# Reshaping a nanobody for an archaeal protein

The surface this nanobody covers has two neighbouring parts: a patch of beta strands, and the end of a helix that runs into a loop, where lysines flank a leucine and a tryptophan. It belongs to a pyridoxamine 5'-phosphate oxidase N-terminal domain-containing protein from a Candidatus Bathyarchaeota archaeon.

Target sequence: MVSLREVINKFGTLSHVVLATVEGTKPRLRPMTLVRHGASFFFATGSEANKVKQLESNPQVEIILQWKEEPNNGYIRLDGKAVRETNKETVADLYERFEYLSKLWKGPDDPTLVVYRVEARNYDYMKPGEWASIKIG

Starting nanobody: DVQLVESGGGVVQPGGSLRLSCVASGYEVFLFVLGWYRQAPGKEREKVAHIYIGGSTDYADSAKGRFTISRDESKNTVYLQMNSLRPEDTAAYYCRAYTFFGAGSYWGQGTLVTVSS

Predicted structure:
Amino acid sequence: MVSLREVINKFGTLSHVVLATVEGTKPRLRPMTLVRHGASFFFATGSEANKVKQLESNPQVEIILQWKEEPNNGYIRLDGKAVRETNKETVADLYERFEYLSKLWKGPDDPTLVVYRVEARNYDYMKPGEWASIKIG
Amino acid sequence: DVQLVESGGGVVQPGGSLRLSCVASGYEVFLFVLGWYRQAPGKEREKVAHIYIGGSTDYADSAKGRFTISRDESKNTVYLQMNSLRPEDTAAYYCRAYTFFGAGSYWGQGTLVTVSS
């Protein structure tokens, strides 16, 4: 039996994922860094990015984490919403904790830094060595 | 793959000027060319200038007032305007780029600047 905690722990504190957003009726994909802080997942982007406009119109997202493991790869798909994080203390904590943010933005108050909190609805887990994924949540 | 290509280096007399360019290209364009670094012979590579996504800039003390970093987003290009050049500015100059997914940074292959009379 695969638990929700086991699935969430596969992401770790920092993971490299693919983020899907919606632009009208079209899916859009790009690589992203997904970070875990407390009980929540977050990602950061620039205020002028196309994904910001897309998320303002439609907050629906899907996120896939994939890893190689012998004899087969595993993956998890996270389905949910991305909501702009407006709590300044949370943004500042993320900025201080994750060095890549300070390379891209001058400070946590930079108006071009936009942080999203991912509100997970469910997960779809393909455990390595299995032939069918299982839905959790 | 990602490529960063510097250009504009050369030989110049003290007091002269050069403009370096760094063009980012590749299969995926999620890179932000954010900085210029330099390495003089026998020295460690050091930051010269940095431009953040929001447009703010930082300069090393040795560059302040003489060098200007700028970005042309329409051409995916970052520049370093170097004025009042001195012999101690002689170095290989490298641009550096980052991505949103934090997978480290990328370097160009460098362009040589020589300041000599």
């Amino acid at each position: 039996m695969v638990s929700l905690r086991e699935v969430i722990n596969k992401f770790g504190t920092l993971s490299h994922v693919v983020l899907a957003t919606v632009e009208g009726t079209k899916p859009r994909l790009r690589p992203m860094t997904l970070v875990r802080h407390g009980a929540s997942f977050f990602f950061a982007t620039g205020s002028e990015a196309n994904k910001v406009k897309q998320l303002e119109s439609n907050p629906q997202v899907e996120i896939i984490l994939q890893w190689k493991e012998e004899p087969n790869n595993g993956y998890i798909r996270l389905d949910g919403k991305a909501v702009r994080e407006t709590n300044k203390e949370t943004v500042a904590d993320l900025y201080e904790r994750f060095e890549y943010l300070s390379k891209l933005w001058k400070g946590p108050d930079d108006p071009t830094l936009v942080v999203y909190r991912v509100e997970a609805r469910n997960y779809d887990y393909m455990k390595p060595g299995e032939w069918a994924s299982i839905k959790i949540g | 793959d990602v490529q960063l290509v510097e250009s504009g280096g050369g030989v110049v007399q003290p007091g002269g000027s050069l403009r370096l360019s760094c063009v980012a290209s590749g299969y995926e364009v999620f890179l932000f060319v954010l900085g210029w670094y330099r390495q003089a012979p026998g020295k460690e590579r050091e930051k010269v200038a940095h431009i953040y996504i929001g447009g703010s800039t930082d300069y090393a003390d040795s560059a302040k007032g003489r060098f200007t970093i700028s970005r042309d987003e329409s051409k995916n290009t970052v520049y370093l305007q170097m004025n009042s050049l001195r012999p101690e500015d002689t170095a290989a100059y490298y641009c550096r780029a980052y991505t949103f997914f934090g997978a480290g940074s990328y370097w160009g292959q460098g362009t040589l600047v020589t300041v000599s009379s």

At the outset, the binder's CDR3 loop lies against the strands around target P31 and T33, while CDR2 meets the target's K103 to K106 stretch. Residues are numbered sequentially along each chain, not by an antibody scheme. Every structure and binding outcome here is computed, not measured. Each design is made from the current lead, initially the starting nanobody, and compared with it.

1. The first design edits CDR2 with Y52->N and D58->K. Binder Y52 rests against target W105 and K106, and D58 forms a salt bridge with that same lysine. Predicted binding is much weaker, and no reliable pose emerges. Losing an aromatic surface and placing a positive charge beside a lysine could both contribute.

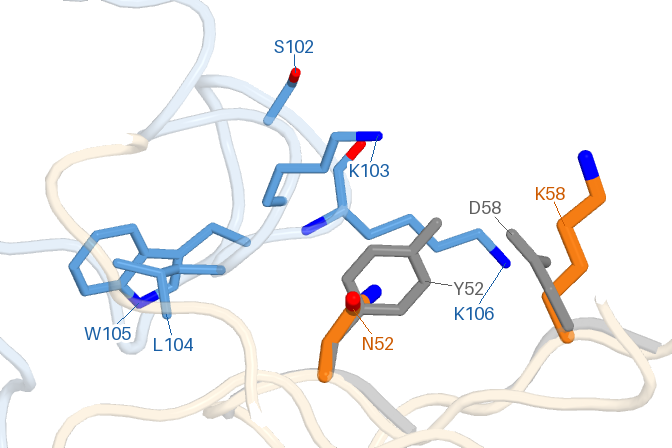
Y52->N and D58->K overlaid on the earlier pose near target K103 to K106, with old side chains gray, new ones orange and target residues blue. In every panel, a dashed line is a polar contact in that particular model; the description keeps to bonds found in a majority of the models.

2. In CDR3, F100->Y and F101->Y each add a hydroxyl. Binder F100 lies against target T45 and W105, F101 lies against P31, and both make backbone hydrogen bonds to T33, with F101 also reaching H16. Predicted binding is stronger, and this becomes the current lead. Binder Y100 keeps its contacts and adds a hydrogen bond to the backbone of target G46, while Y101 trades T33 for M32. The added bond is a plausible reason, though the two edits cannot be separated.

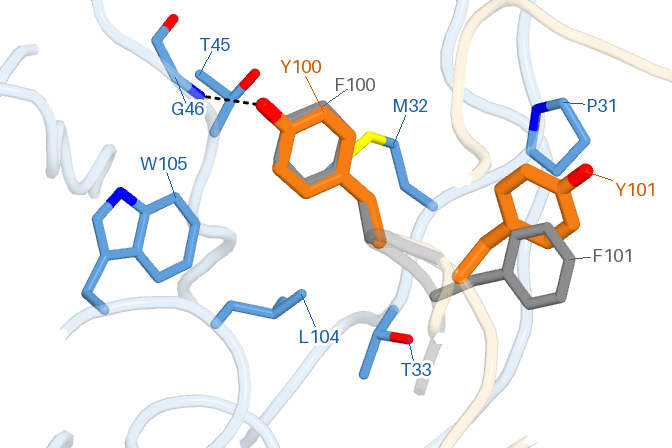
F100->Y and F101->Y among target P31, M32, T33, T45, G46 and W105.

3. Y98->R replaces a CDR3 ring that leans on target K103. This design has much weaker predicted binding and no dependable placement on the target. An aromatic ring can cushion a lysine's hydrocarbon stem, whereas arginine probably adds repulsion, especially as binder R96 starts out close to the same lysine.

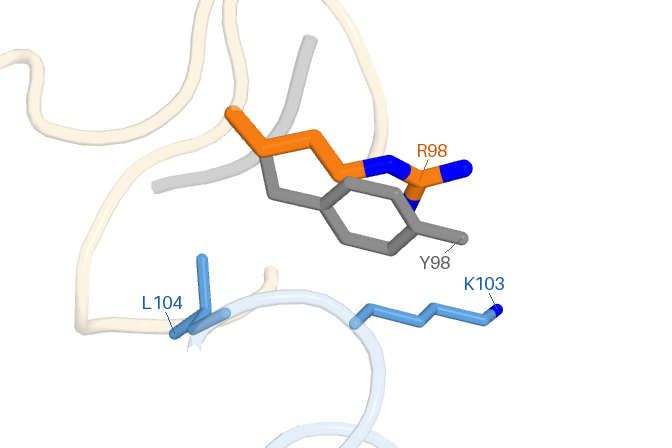
Y98->R beside target K103 and L104.

4. Next come S56->G and Y101->R. Binder S56 only grazes target K106, while Y101 covers P31 and M32 and bonds to H16 through its backbone. Predicted binding is far weaker, leaving the pose uncertain. Arginine may be a poor cover for proline and methionine, but the glycine could also matter by loosening CDR2.

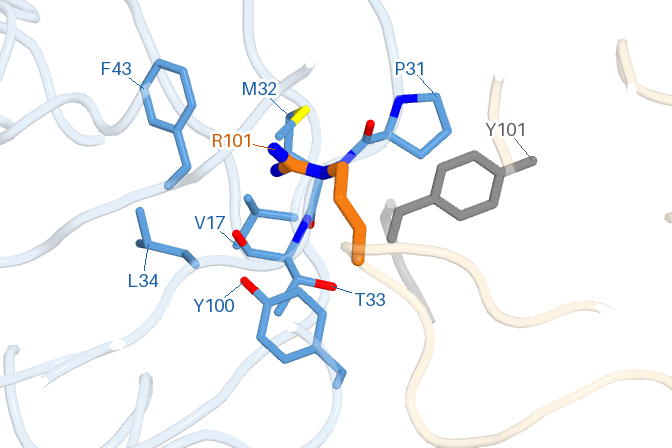
Y101->R overlaid on the earlier pose near target P31, M32 and T33.

5. Y52->D and Y98->W change two binder tyrosines, the first lying along target L104 to K106 and the second against K103. The result is much weaker predicted binding, with no trustworthy pose. Although a negative charge might seem suited to nearby lysines, aspartate cannot supply a ring's broad surface. Tryptophan may also be too bulky at 98.

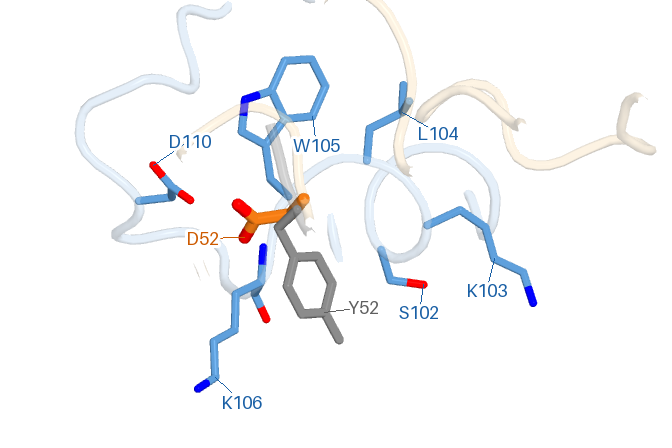
Y52->D overlaid on the earlier pose near target K103 to K106 and D110.

6. Y98->F and T99->V each remove a hydroxyl from CDR3. Binder Y98 sits against target K103, and T99 just brushes L104. Predicted binding is weaker. Both new residues keep those contacts, although binder L34 loses touch with target L104. The contacts offer no clear explanation.

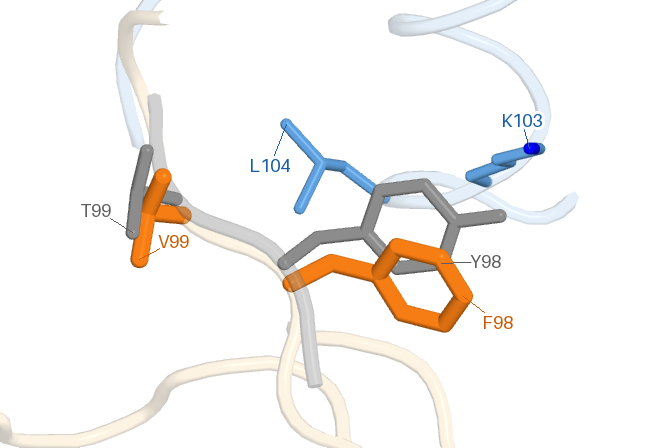
Y98->F and T99->V beside target K103 and L104.

7. This design pairs G54->Y with Y100->V. Binder G54 skims target D110 and T112, while binder Y100 contacts T45 and W105 and bonds to T33 and G46. Predicted binding comes out weaker, and the pose shifts. The new Y54 takes over the contacts with target T45, G46 and W105, leaving V100 against L104. Binder H50 loses its bond to target K103, and I53 leaves W105. Filling the same site from CDR2 seems to cost contacts elsewhere.

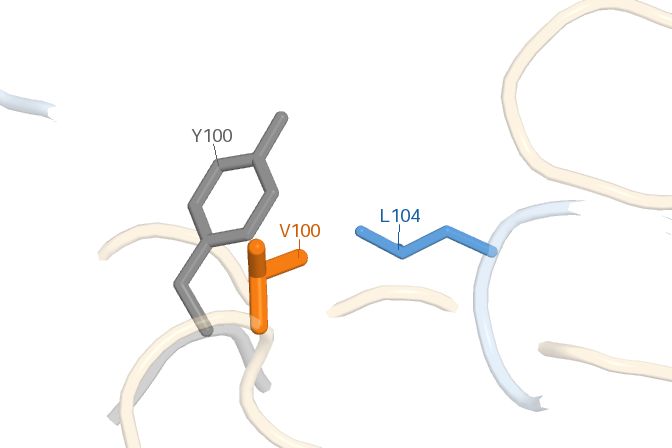
Y100->V beside target L104, with the old binder overlaid on the new pose.

8. D58->Y and Y101->R replace the binder's salt-bridge partner for target K106 and its ring over P31 and M32. Predicted binding is much weaker, and no convincing pose is found. Both designs with R101 fare this way, which casts suspicion on the arginine, though each carries a second edit.

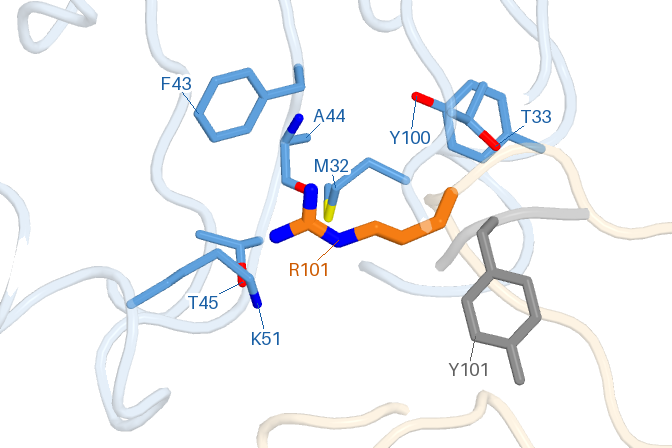
Y101->R overlaid on the earlier pose near target M32, T33, T45 and K51.

9. V33->S changes a CDR1 residue that has no consistent contact with the target. With this single edit predicted binding is stronger, making it the current lead. Binder S33 hydrogen-bonds to the backbone of target K103 and nestles against L104. Nearby, binder Y52 gains K103 while L34 loses L104, and binder Y100 gains M32 but drops a bond to T33. A small polar side chain probably helps by satisfying an exposed backbone group at the helix end, which valine cannot do.

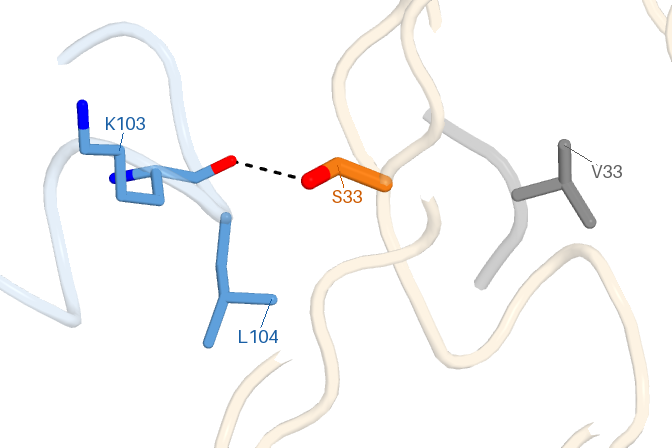
V33->S beside target K103 and L104, with the old binder overlaid on the new pose.

10. Y52->Q and Y98->L replace the binder rings lying along target K103 to K106 and against K103, respectively. Much weaker predicted binding follows, without a credible pose. Neither a polar chain nor a branched hydrocarbon offers a flat aromatic face, which may be what this stretch needs at one or both positions.

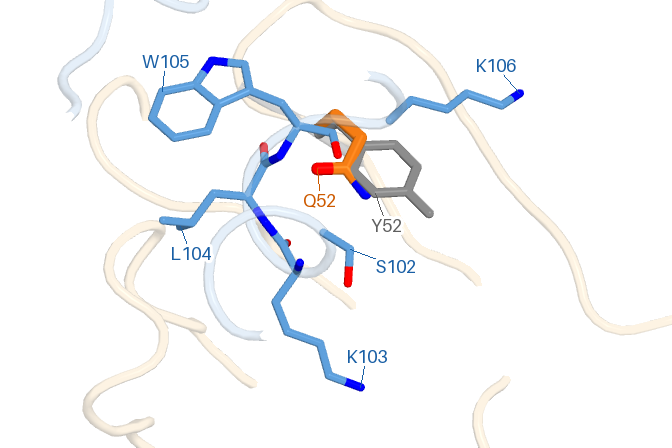
Y52->Q overlaid on the earlier pose near target S102 to K106.

11. F32->H in CDR1 accompanies G102->R in CDR3. Binder F32 has no regular target contact, and G102 lightly touches target H16 and T33. Predicted binding is much stronger, and both edits pass into the current lead. Binder R102 lies against target H16 and bonds to T33 through its backbone, while H32 only grazes L104. Binder Y100 regains its T33 bond and Y98 reaches L104, although the salt bridge from D58 to target K106 disappears. Better seating of CDR3 on the strands may explain the gain, but neither edit is tested alone.

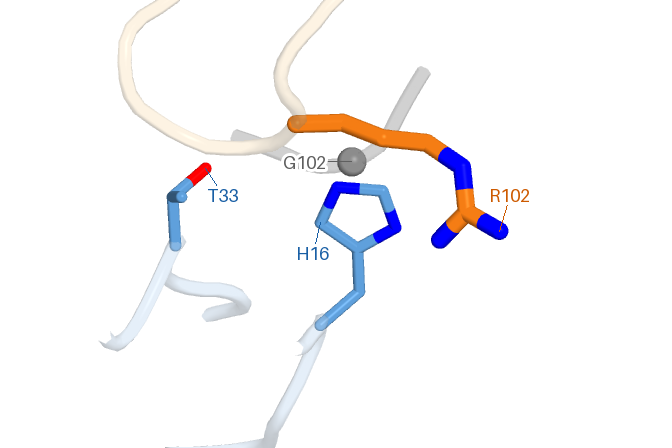
G102->R beside target H16 and T33.

12. G54->A comes with Y98->R. Binder G54 is in faint contact with target T112, and Y98 now rests on both K103 and L104. Predicted binding is far weaker, with the pose unresolved. Arginine at 98 did this by itself in design 3, so it is the likelier cause, and the alanine's effect is unknown.

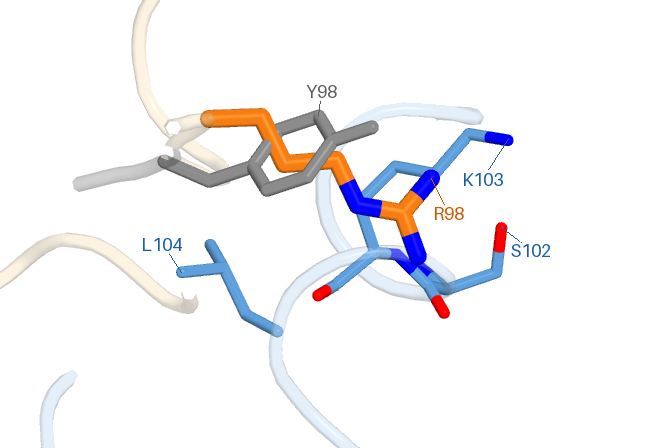
Y98->R overlaid on the earlier pose near target S102, K103 and L104.

13. I53->G and G55->D both alter CDR2. Binder I53 presses against target L104 and W105 and shares a backbone-to-backbone hydrogen bond with L104, while G55 has no lasting contact. Here predicted binding is much weaker. G53 hardly reaches L104, D55 finds no partner, and binder Y100 loses hydrogen bonds to target T33, T45 and G46. The isoleucine may be an anchor that also helps hold CDR3 in place, though the aspartate could share the blame.

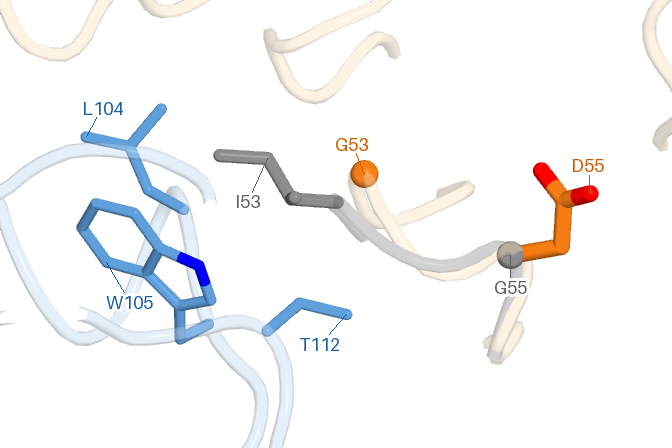
I53->G and G55->D near target L104, W105 and T112.

14. S56->Y is combined with Y100->F. Binder S56 is at the fringe of target K106. Binder Y100 fits among M32, T45, G46 and W105, with hydrogen bonds to T33, T45 and G46. The pair gives weaker predicted binding. F100 keeps most of the packing and the T33 bonds but loses those to T45 and G46. Y56 settles against target K106, while binder T57 loses its backbone bond to it. This fits a useful hydroxyl at 100, as design 2 suggests, without isolating it.

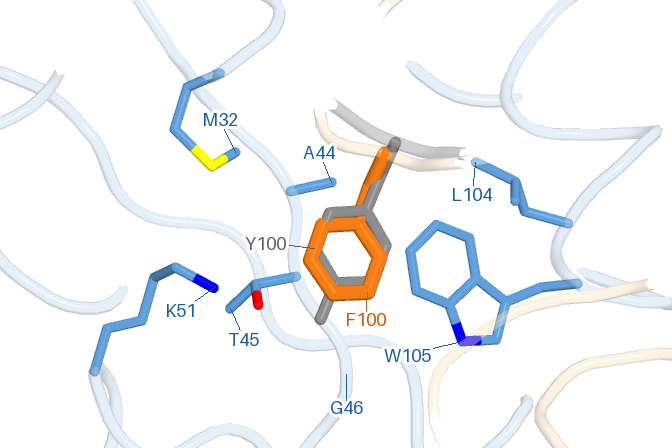
Y100->F among target M32, T45, G46, K51 and W105.

15. Y101->W enlarges the binder ring that spans target R30, P31 and M32, at a position whose backbone pairs with that of T33. Predicted binding is weaker. W101 still covers P31 and M32 but not R30, and the neighbouring binder Y100 loses both T45 and its backbone pairing with T33. The larger ring seems to nudge the loop out of its fit.

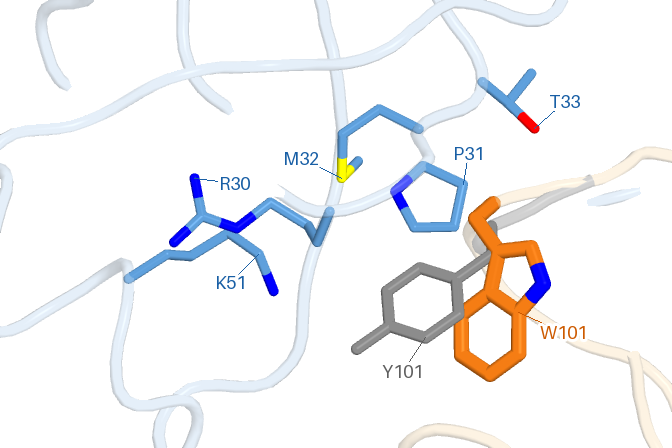
Y101->W near target R30, P31, M32, T33 and K51.

16. Y100->D and Y101->V remove the adjacent CDR3 rings, which together cover target R30 to M32, T45, G46 and W105. This design has weaker predicted binding. Backbone pairing with T33 survives, and binder D100 forms a salt bridge with target K51 while D58 recovers its own with K106. However, D100 misses G46 and W105, and V101 packs only against P31. The added charge pairs apparently do not repay the lost aromatic surface.

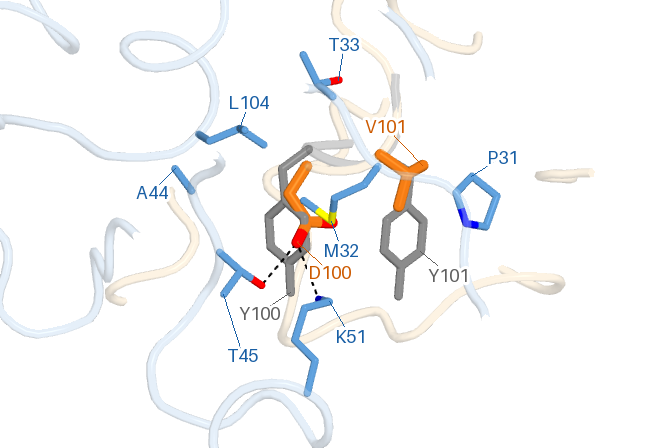
Y100->D and Y101->V near target P31, M32, T33, T45 and K51.

The best design overall is design 11, which carries F32->H, V33->S, F100->Y, F101->Y and G102->R. Its predicted binding is much stronger than the starting nanobody's, and its interface is modelled with confidence.

Final nanobody: DVQLVESGGGVVQPGGSLRLSCVASGYEVFLHSLGWYRQAPGKEREKVAHIYIGGSTDYADSAKGRFTISRDESKNTVYLQMNSLRPEDTAAYYCRAYTYYRAGSYWGQGTLVTVSS

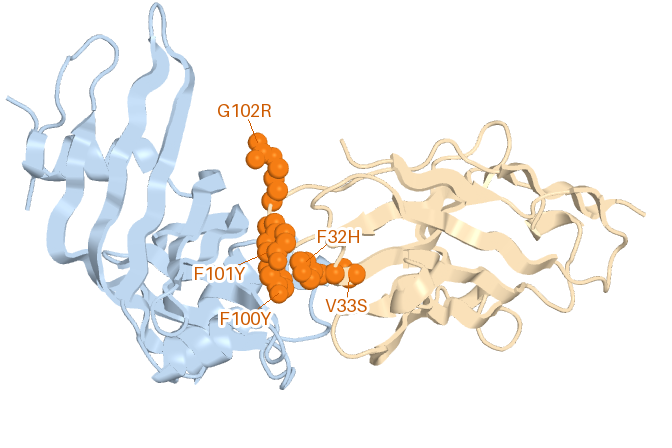
The whole final complex, with the target pale blue, the binder pale orange and side chains that differ from the start as orange spheres.

Along the target's K103 to K106 stretch, the predictions favor close packing combined with hydrogen bonds to the backbone. Serine at binder position 33 and histidine at 50 bond to K103, isoleucine at 53 grips L104 and W105, and tyrosines at 52 and 98 supply flat surfaces.

On the strands, the predictions favor a CDR3 whose backbone bonds to target T33. Binder position 100 suits a tyrosine that reaches T45 and G46, and 101 suits a tyrosine over R30 to M32. Arginine at 102, lying against target H16, is favored in company with histidine at 32.

The clearest edits to avoid, each tested alone, are arginine at binder 98 and tryptophan at 101. Paired edits also argue against arginine at 101 and against shrinking 52, 53 or 100. Salt bridges to the target's lysines appear less valuable in these models than well-fitted rings and backbone hydrogen bonds.